The target is the bacterial nucleoid-associated protein LBMAG21_06940, represented here by the sequence: MARFGGMPGGGGGMDMMRLMKQAQKMQEDAAKLQQDMQAARFEGKSGGGMVTVTVNGHGHLVSVNIEPSLCSPDDVELLEDLIVTAAKEASSVAQSEQEKGMEKITGTLEGLNLPPGLF

The starting design is a helical minibinder of 77 residues: SKSFKEIAEEILEEVKEEGASEETIETLKEALEVLEKKKDKEPNYQIKIYLAIVKAIAKAGMAEGLELQIELIKKEQ

The site is largely helical and rich in methionine. One stretch of the target, from Met16 to Met37, mixes nonpolar side chains with the polar Gln27 and Gln34. Another runs from Gln98 to Leu109, and loops supply further residues, including His58 and Phe119. All structures and outcomes described here come from computation, not from experiment. Each trial makes one change to the baseline, meaning the best design so far. At first this is the starting design, which cannot be placed on the target with confidence.

The first trial, Y45N, replaces a tyrosine in binder helix 3 whose partners, without a reliable pose, are unknown. After this change, the binder is predicted to lose affinity relative to the baseline. Its placement stays uncertain, so the loss of a broad aromatic surface is only a possible cause.

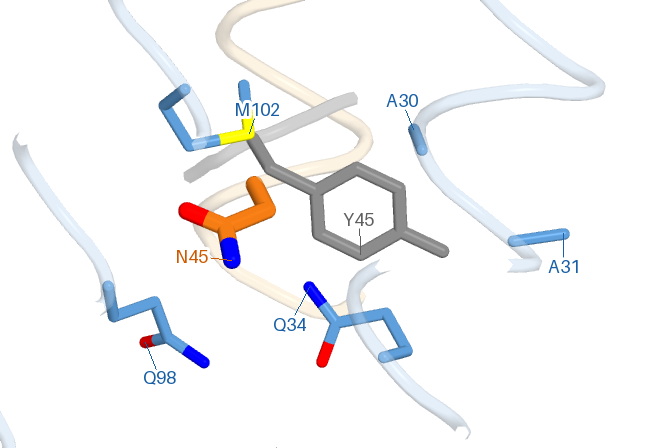
Y45N is shown with the old side chain in gray, the new one in orange and target residues Ala30, Ala31, Gln34, Gln98 and Met102 in blue. Here and below, any dashes link polar atoms that lie close in one sampled model; the text goes by what most predictions agree on, which may be fewer bonds.

E64Y puts an aromatic ring in place of a glutamate in binder helix 4, again with no assignable contacts. Following the change, modelled binding is reduced. No dependable pose emerges, which suggests that added aromatic surface does not in itself create an interface.

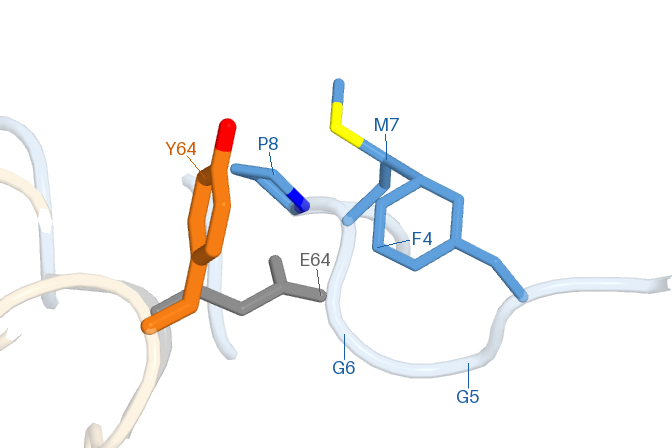
E64Y is shown with target residues Phe4 to Pro8.

K48G removes the side chain of a lysine in binder helix 3. With this change, the complex is expected to form less readily. There are no trustworthy contacts to compare, but glycine makes a backbone more flexible and may weaken the helix.

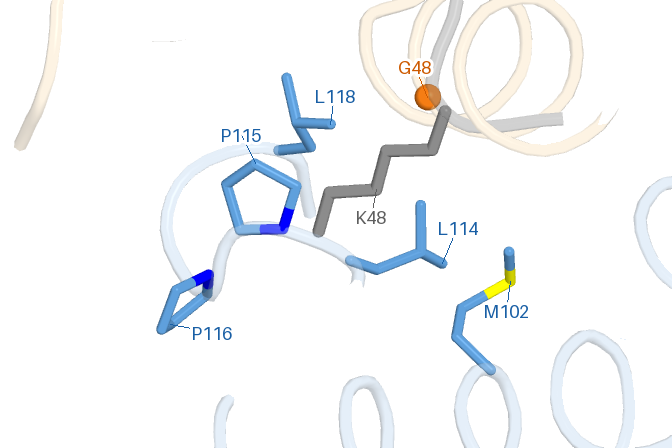
K48G is shown with target residues Met102, Leu114, Pro115, Pro116 and Leu118.

I57R exchanges a nonpolar residue near the end of the same helix for a long, charged one. The prediction classes this mutant as affinity-reducing. The binder still has no settled position, though a charge could be costly against so nonpolar a site.

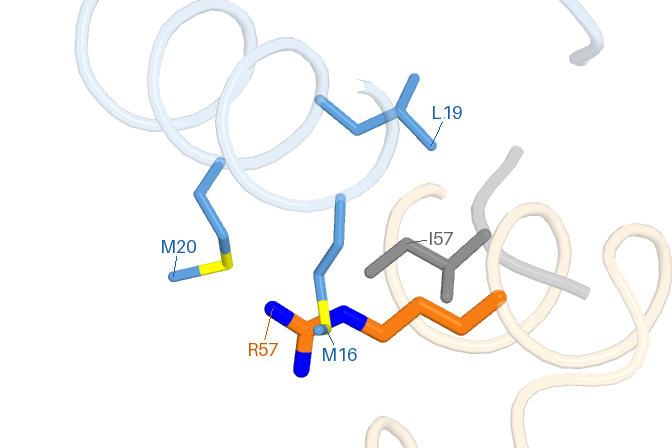
I57R is shown with target residues Met16, Leu19 and Met20.

I53R makes the same substitution one turn earlier in binder helix 3. Relative to the baseline, it is predicted to bind worse. The pose remains unresolved, and either the new charge or the missing isoleucine could be responsible.

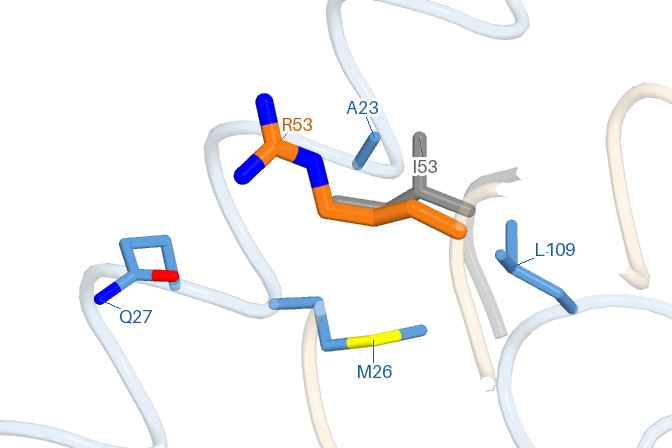
I53R is shown with target residues Ala23, Met26, Gln27 and Leu109.

Y45D returns to binder Tyr45, this time with a short acidic side chain. The variant shows a computed loss in affinity and no reliable placement. Since asparagine and aspartate both fall short, losing the ring is a likelier explanation than gaining a charge.

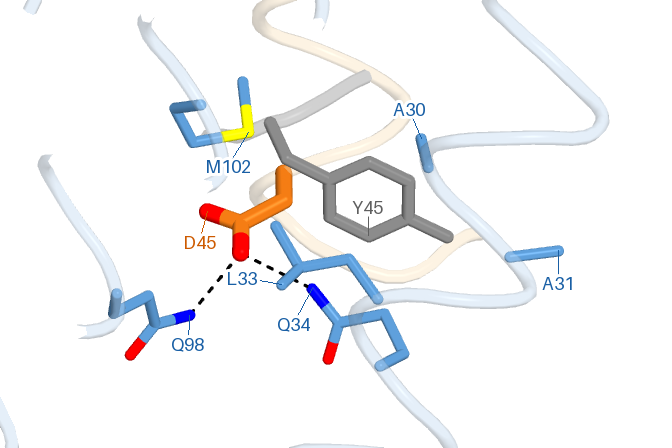
Y45D is shown with target residues including Leu33, Gln34, Gln98 and Met102.

E23F replaces a glutamate in binder helix 2 with phenylalanine. Predicted binding to the target is reduced. Neither design docks convincingly, so contacts cannot explain the result.

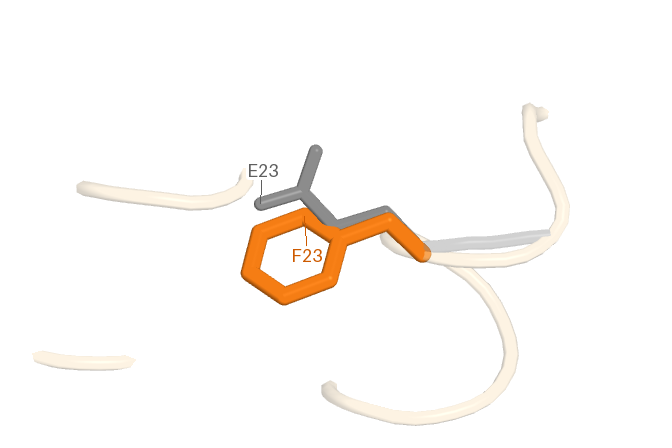
E23F is shown with the old binder laid onto the new pose and no target residue close enough to draw.

I53T gives binder position 53 a smaller, more polar side chain that keeps the branching of isoleucine. The complex is predicted to form less readily, and its geometry stays uncertain. Taken with the arginine variant, this suggests a preference for a nonpolar residue here.

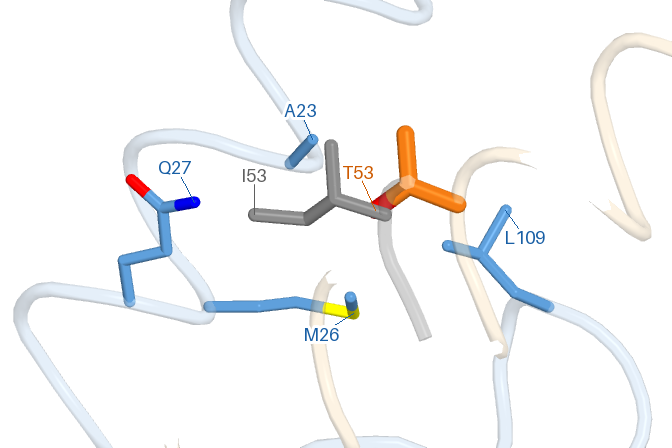
I53T is shown with target residues Ala23, Met26, Gln27 and Leu109.

L68E introduces a negative charge at a leucine in binder helix 4. This mutant is computed to be affinity-reducing, and the starting design remains the baseline. Lost nonpolar packing is a plausible cause, although there is no firm pose to confirm it.

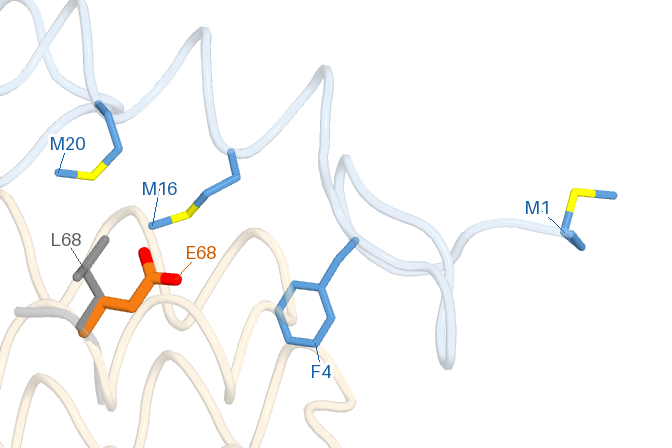
L68E is shown with target residues Met1, Phe4, Met16 and Met20.

M62F alters the loop between binder helices 3 and 4, where the methionine has no established partners. Relative to the baseline, the variant is predicted to bind better, and M62F is carried forward. The binder now takes a defined position, with Phe62 resting against target Met14, Asp15, Met16 and Leu19. A rigid, flat ring probably gives the flexible methionines of the target a better surface to settle around than another methionine does.

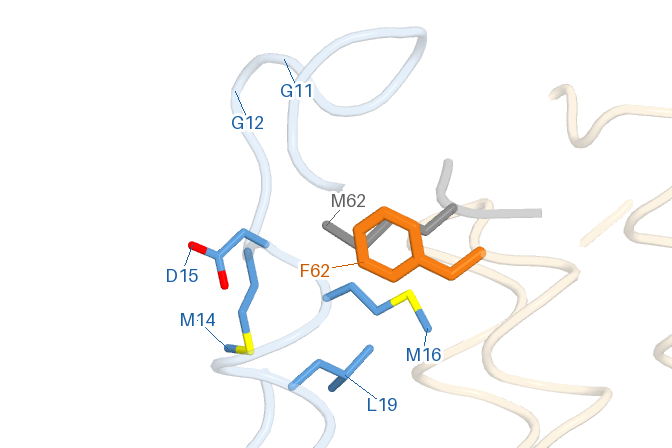
M62F is shown with target residues including Met14, Asp15, Met16 and Leu19.

Y50Q replaces a tyrosine in binder helix 3 that only grazes target Gln27. After the change, the binder is expected to show lower affinity than the new baseline. The pose becomes unreliable again, so the ring may matter more than its light contact implies, perhaps by supporting neighbouring side chains.

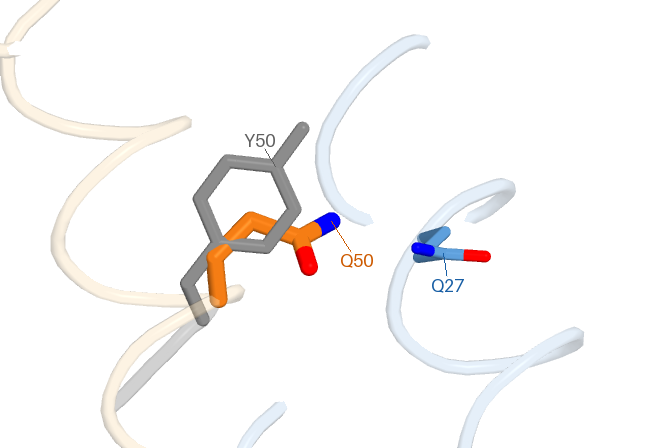
Y50Q is shown with target Gln27.

I73K places a lysine in binder helix 4, where the isoleucine makes no persistent contact with the target. Modelled binding is greatly reduced, and the defined pose is lost. Direct contacts do not account for this; the isoleucine may instead help hold the binder's own helices together.

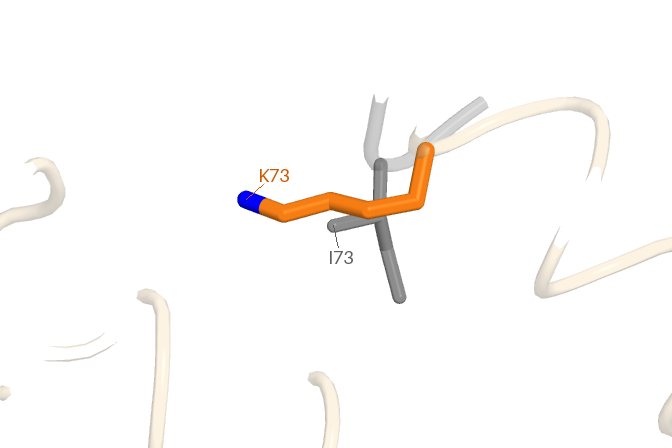
I73K is shown with no target residue near enough to draw.

E14Q removes the charge from a glutamate in binder helix 1 that also lacks a steady partner on the target. With this change, the complex is predicted to form less readily. The binder can no longer be placed reliably, for reasons that the contacts do not reveal.

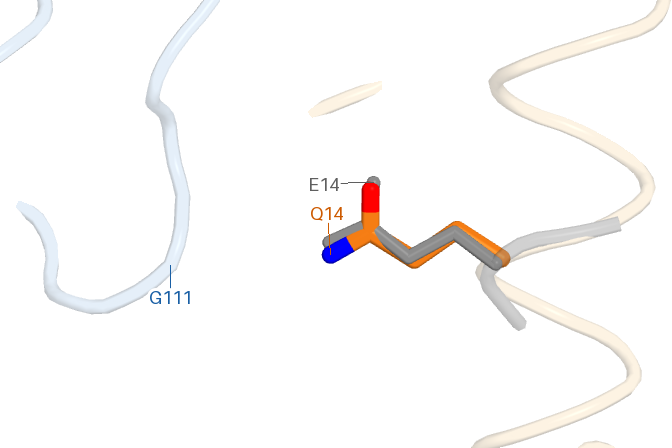
E14Q is shown with target Gly111, the variant being laid onto the earlier design's pose.

Q46V replaces a glutamine in binder helix 3 that forms a hydrogen bond with target Gln27. The prediction classes the mutant as strongly affinity-enhancing, and Q46V joins M62F in the baseline. Val46 itself only brushes target Gln34, but the pose shifts. Binder Pro43 now lies against Gln34, while binder Tyr45 leaves target Ala30 and Gln34 to pack against Leu33 and form a hydrogen bond with His58. Binder Ile49 also parts from target Gln27. The benefit probably comes from this rearrangement, which suggests that a hydrogen bond can be worth giving up if the helix then seats better.

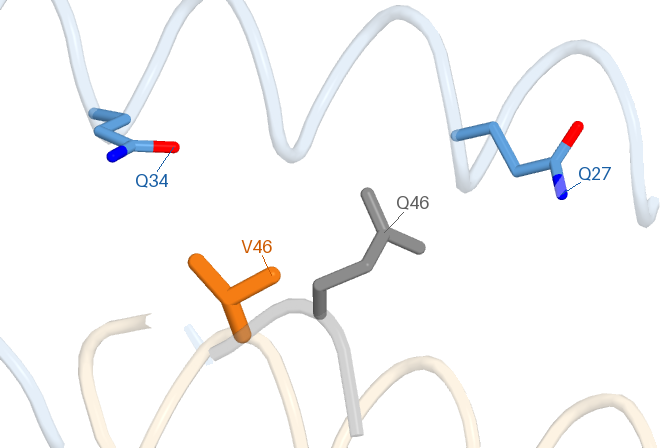
Q46V is shown with target residues Gln27 and Gln34.

A56N enlarges an alanine in binder helix 3 that sits against target Leu109. The variant is predicted to bind far worse than the baseline. Asn56 makes only glancing contact with target Leu19, Gln22, Leu109 and Glu110, and the pose moves. Binder Tyr45 abandons target Leu33 and His58 for Ala30 and Gln34, binder Pro43 loses Gln34, and binder Lys48 meets target Leu114. A larger, polar side chain apparently fits poorly beside the leucine and undoes much of the previous rearrangement.

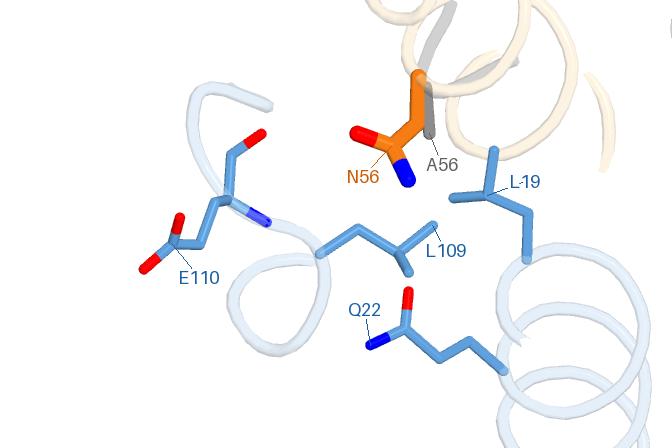
A56N is shown with target residues Leu19, Gln22, Leu109 and Glu110, the old binder being laid onto the new pose.

A52V adds nonpolar bulk one turn earlier, where binder Ala52 rests on target Thr106. After this change, the binder shows a large predicted loss in affinity. Val52 reaches target Met26, Leu109, Leu112 and Leu114 as well as Thr106, and binder Tyr45, Ile53 and Phe62 gain contact with target Gln34, Gln27 and Leu19, respectively. However, the hydrogen bond from Tyr45 to target His58 disappears, as does the packing of binder Pro43 and Lys48 against target Gln34 and Phe119. In this baseline, the extra local contact seems to come at the expense of more useful interactions elsewhere.

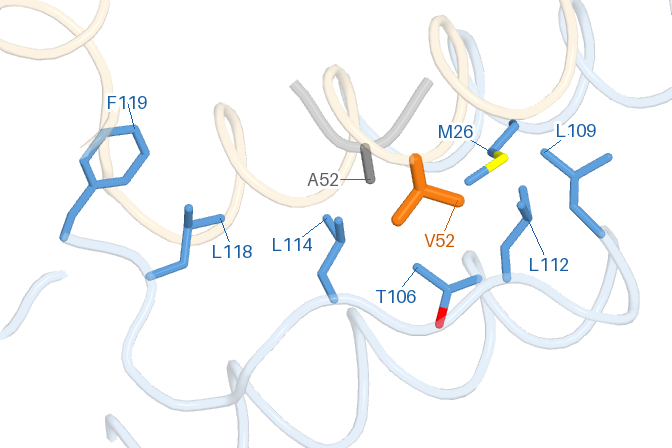
A52V is shown with target residues including Met26, Thr106, Leu109, Leu112 and Leu114.

E42L changes the loop before binder helix 3, where the glutamate lightly touches target Gln34. Following the change, predicted binding is enhanced, and E42L is kept alongside Q46V and M62F. Leu42 has no lasting contact with the target, so the gain is not explained by new packing. An indirect effect on the loop or its charge is possible.

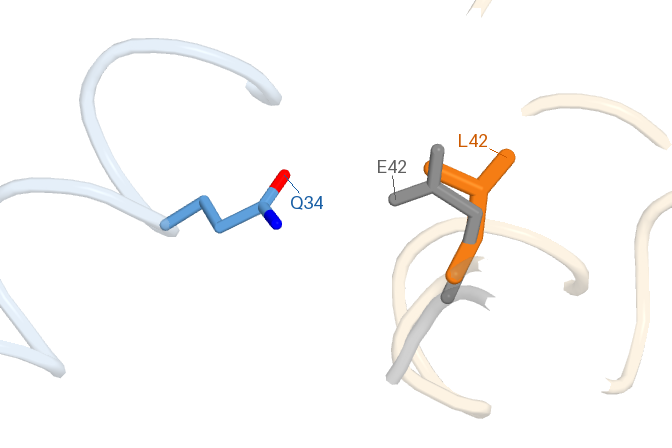
E42L is shown with target Gln34.

A52V is now tried on the baseline containing Leu42, in which binder Ala52 still lies against target Thr106. The complex is expected to form about as readily as before, and alanine is retained. Val52 contacts target Thr106, Leu109 and Leu114, this time without the losses elsewhere. Leu42 appears to make the interface more tolerant of valine, but the added bulk brings no advantage in either setting.

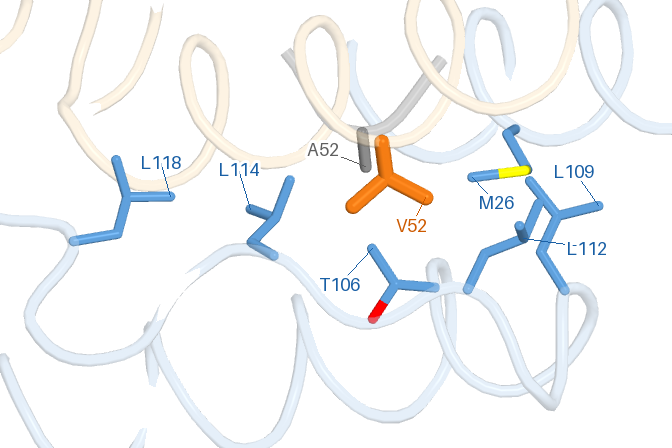
A52V is shown with target residues including Thr106, Leu109 and Leu114.

E14Q is likewise repeated on this baseline, where binder Glu14 still has no stable target contact. The mutant is computed to be roughly affinity-neutral and is not adopted. Gln14 finds no steady partner either. Its earlier cost may therefore reflect a more marginal interface, more than any specific need for the charge.

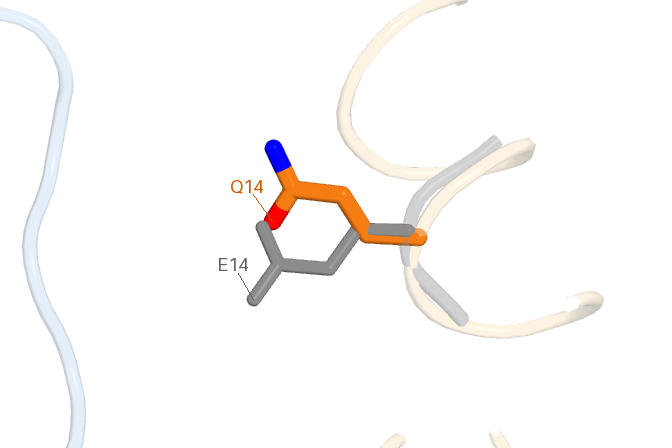
E14Q is shown with no target residue close enough to draw.

The best design overall carries E42L, Q46V and M62F. It has a confidently modelled interface and is predicted to bind far better than the starting design.

Its sequence is: SKSFKEIAEEILEEVKEEGASEETIETLKEALEVLEKKKDKLPNYVIKIYLAIVKAIAKAGFAEGLELQIELIKKEQ

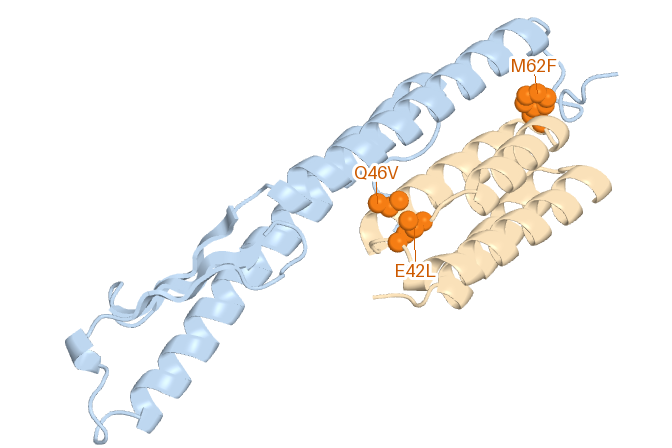
The whole final complex is shown with the target in pale blue, the binder in pale orange and the side chains changed by E42L, Q46V and M62F as orange spheres.

For this target, the predictions favor a mostly nonpolar helical face supported by well-placed hydrogen bonds. Binder helix 3 carries most of the interface. At one end, Tyr45 lies among target Leu33, His58, Gln98 and Met102 and forms a hydrogen bond with His58, a role suited to an aromatic ring with a polar tip. Along the helix, binder Ile49 meets target Ala30, Met102 and Ile105, Ile53 meets target Met26, and Ile57 meets target Leu19 and Met20. Small side chains suffice at binder positions 52 and 56, opposite target Thr106 and Leu109.

At the other end, an aromatic residue is favored at binder position 62, which covers target Met16 and Met20 together with binder Ala60 and Leu68. Binder Ile7, Lys48 and Leu51 gather around target Phe119. The polar target residue Gln27 is met by the ring of binder Tyr50 and a hydrogen bond from binder Gln69, and target Gln34 by binder Pro43. Valine at binder position 46 and leucine at 42 are preferred to the original polar residues, despite making little or no direct contact.

The predictions argue against polar or charged replacements for binder Ile53, Ala56, Ile57, Leu68 and Ile73, against removing the rings of Tyr45 and Tyr50, and against glycine at position 48, although several of these were tested only before a pose was established. They also give no support to adding nonpolar bulk indiscriminately, whether as rings at positions 23 and 64 or as valine at 52.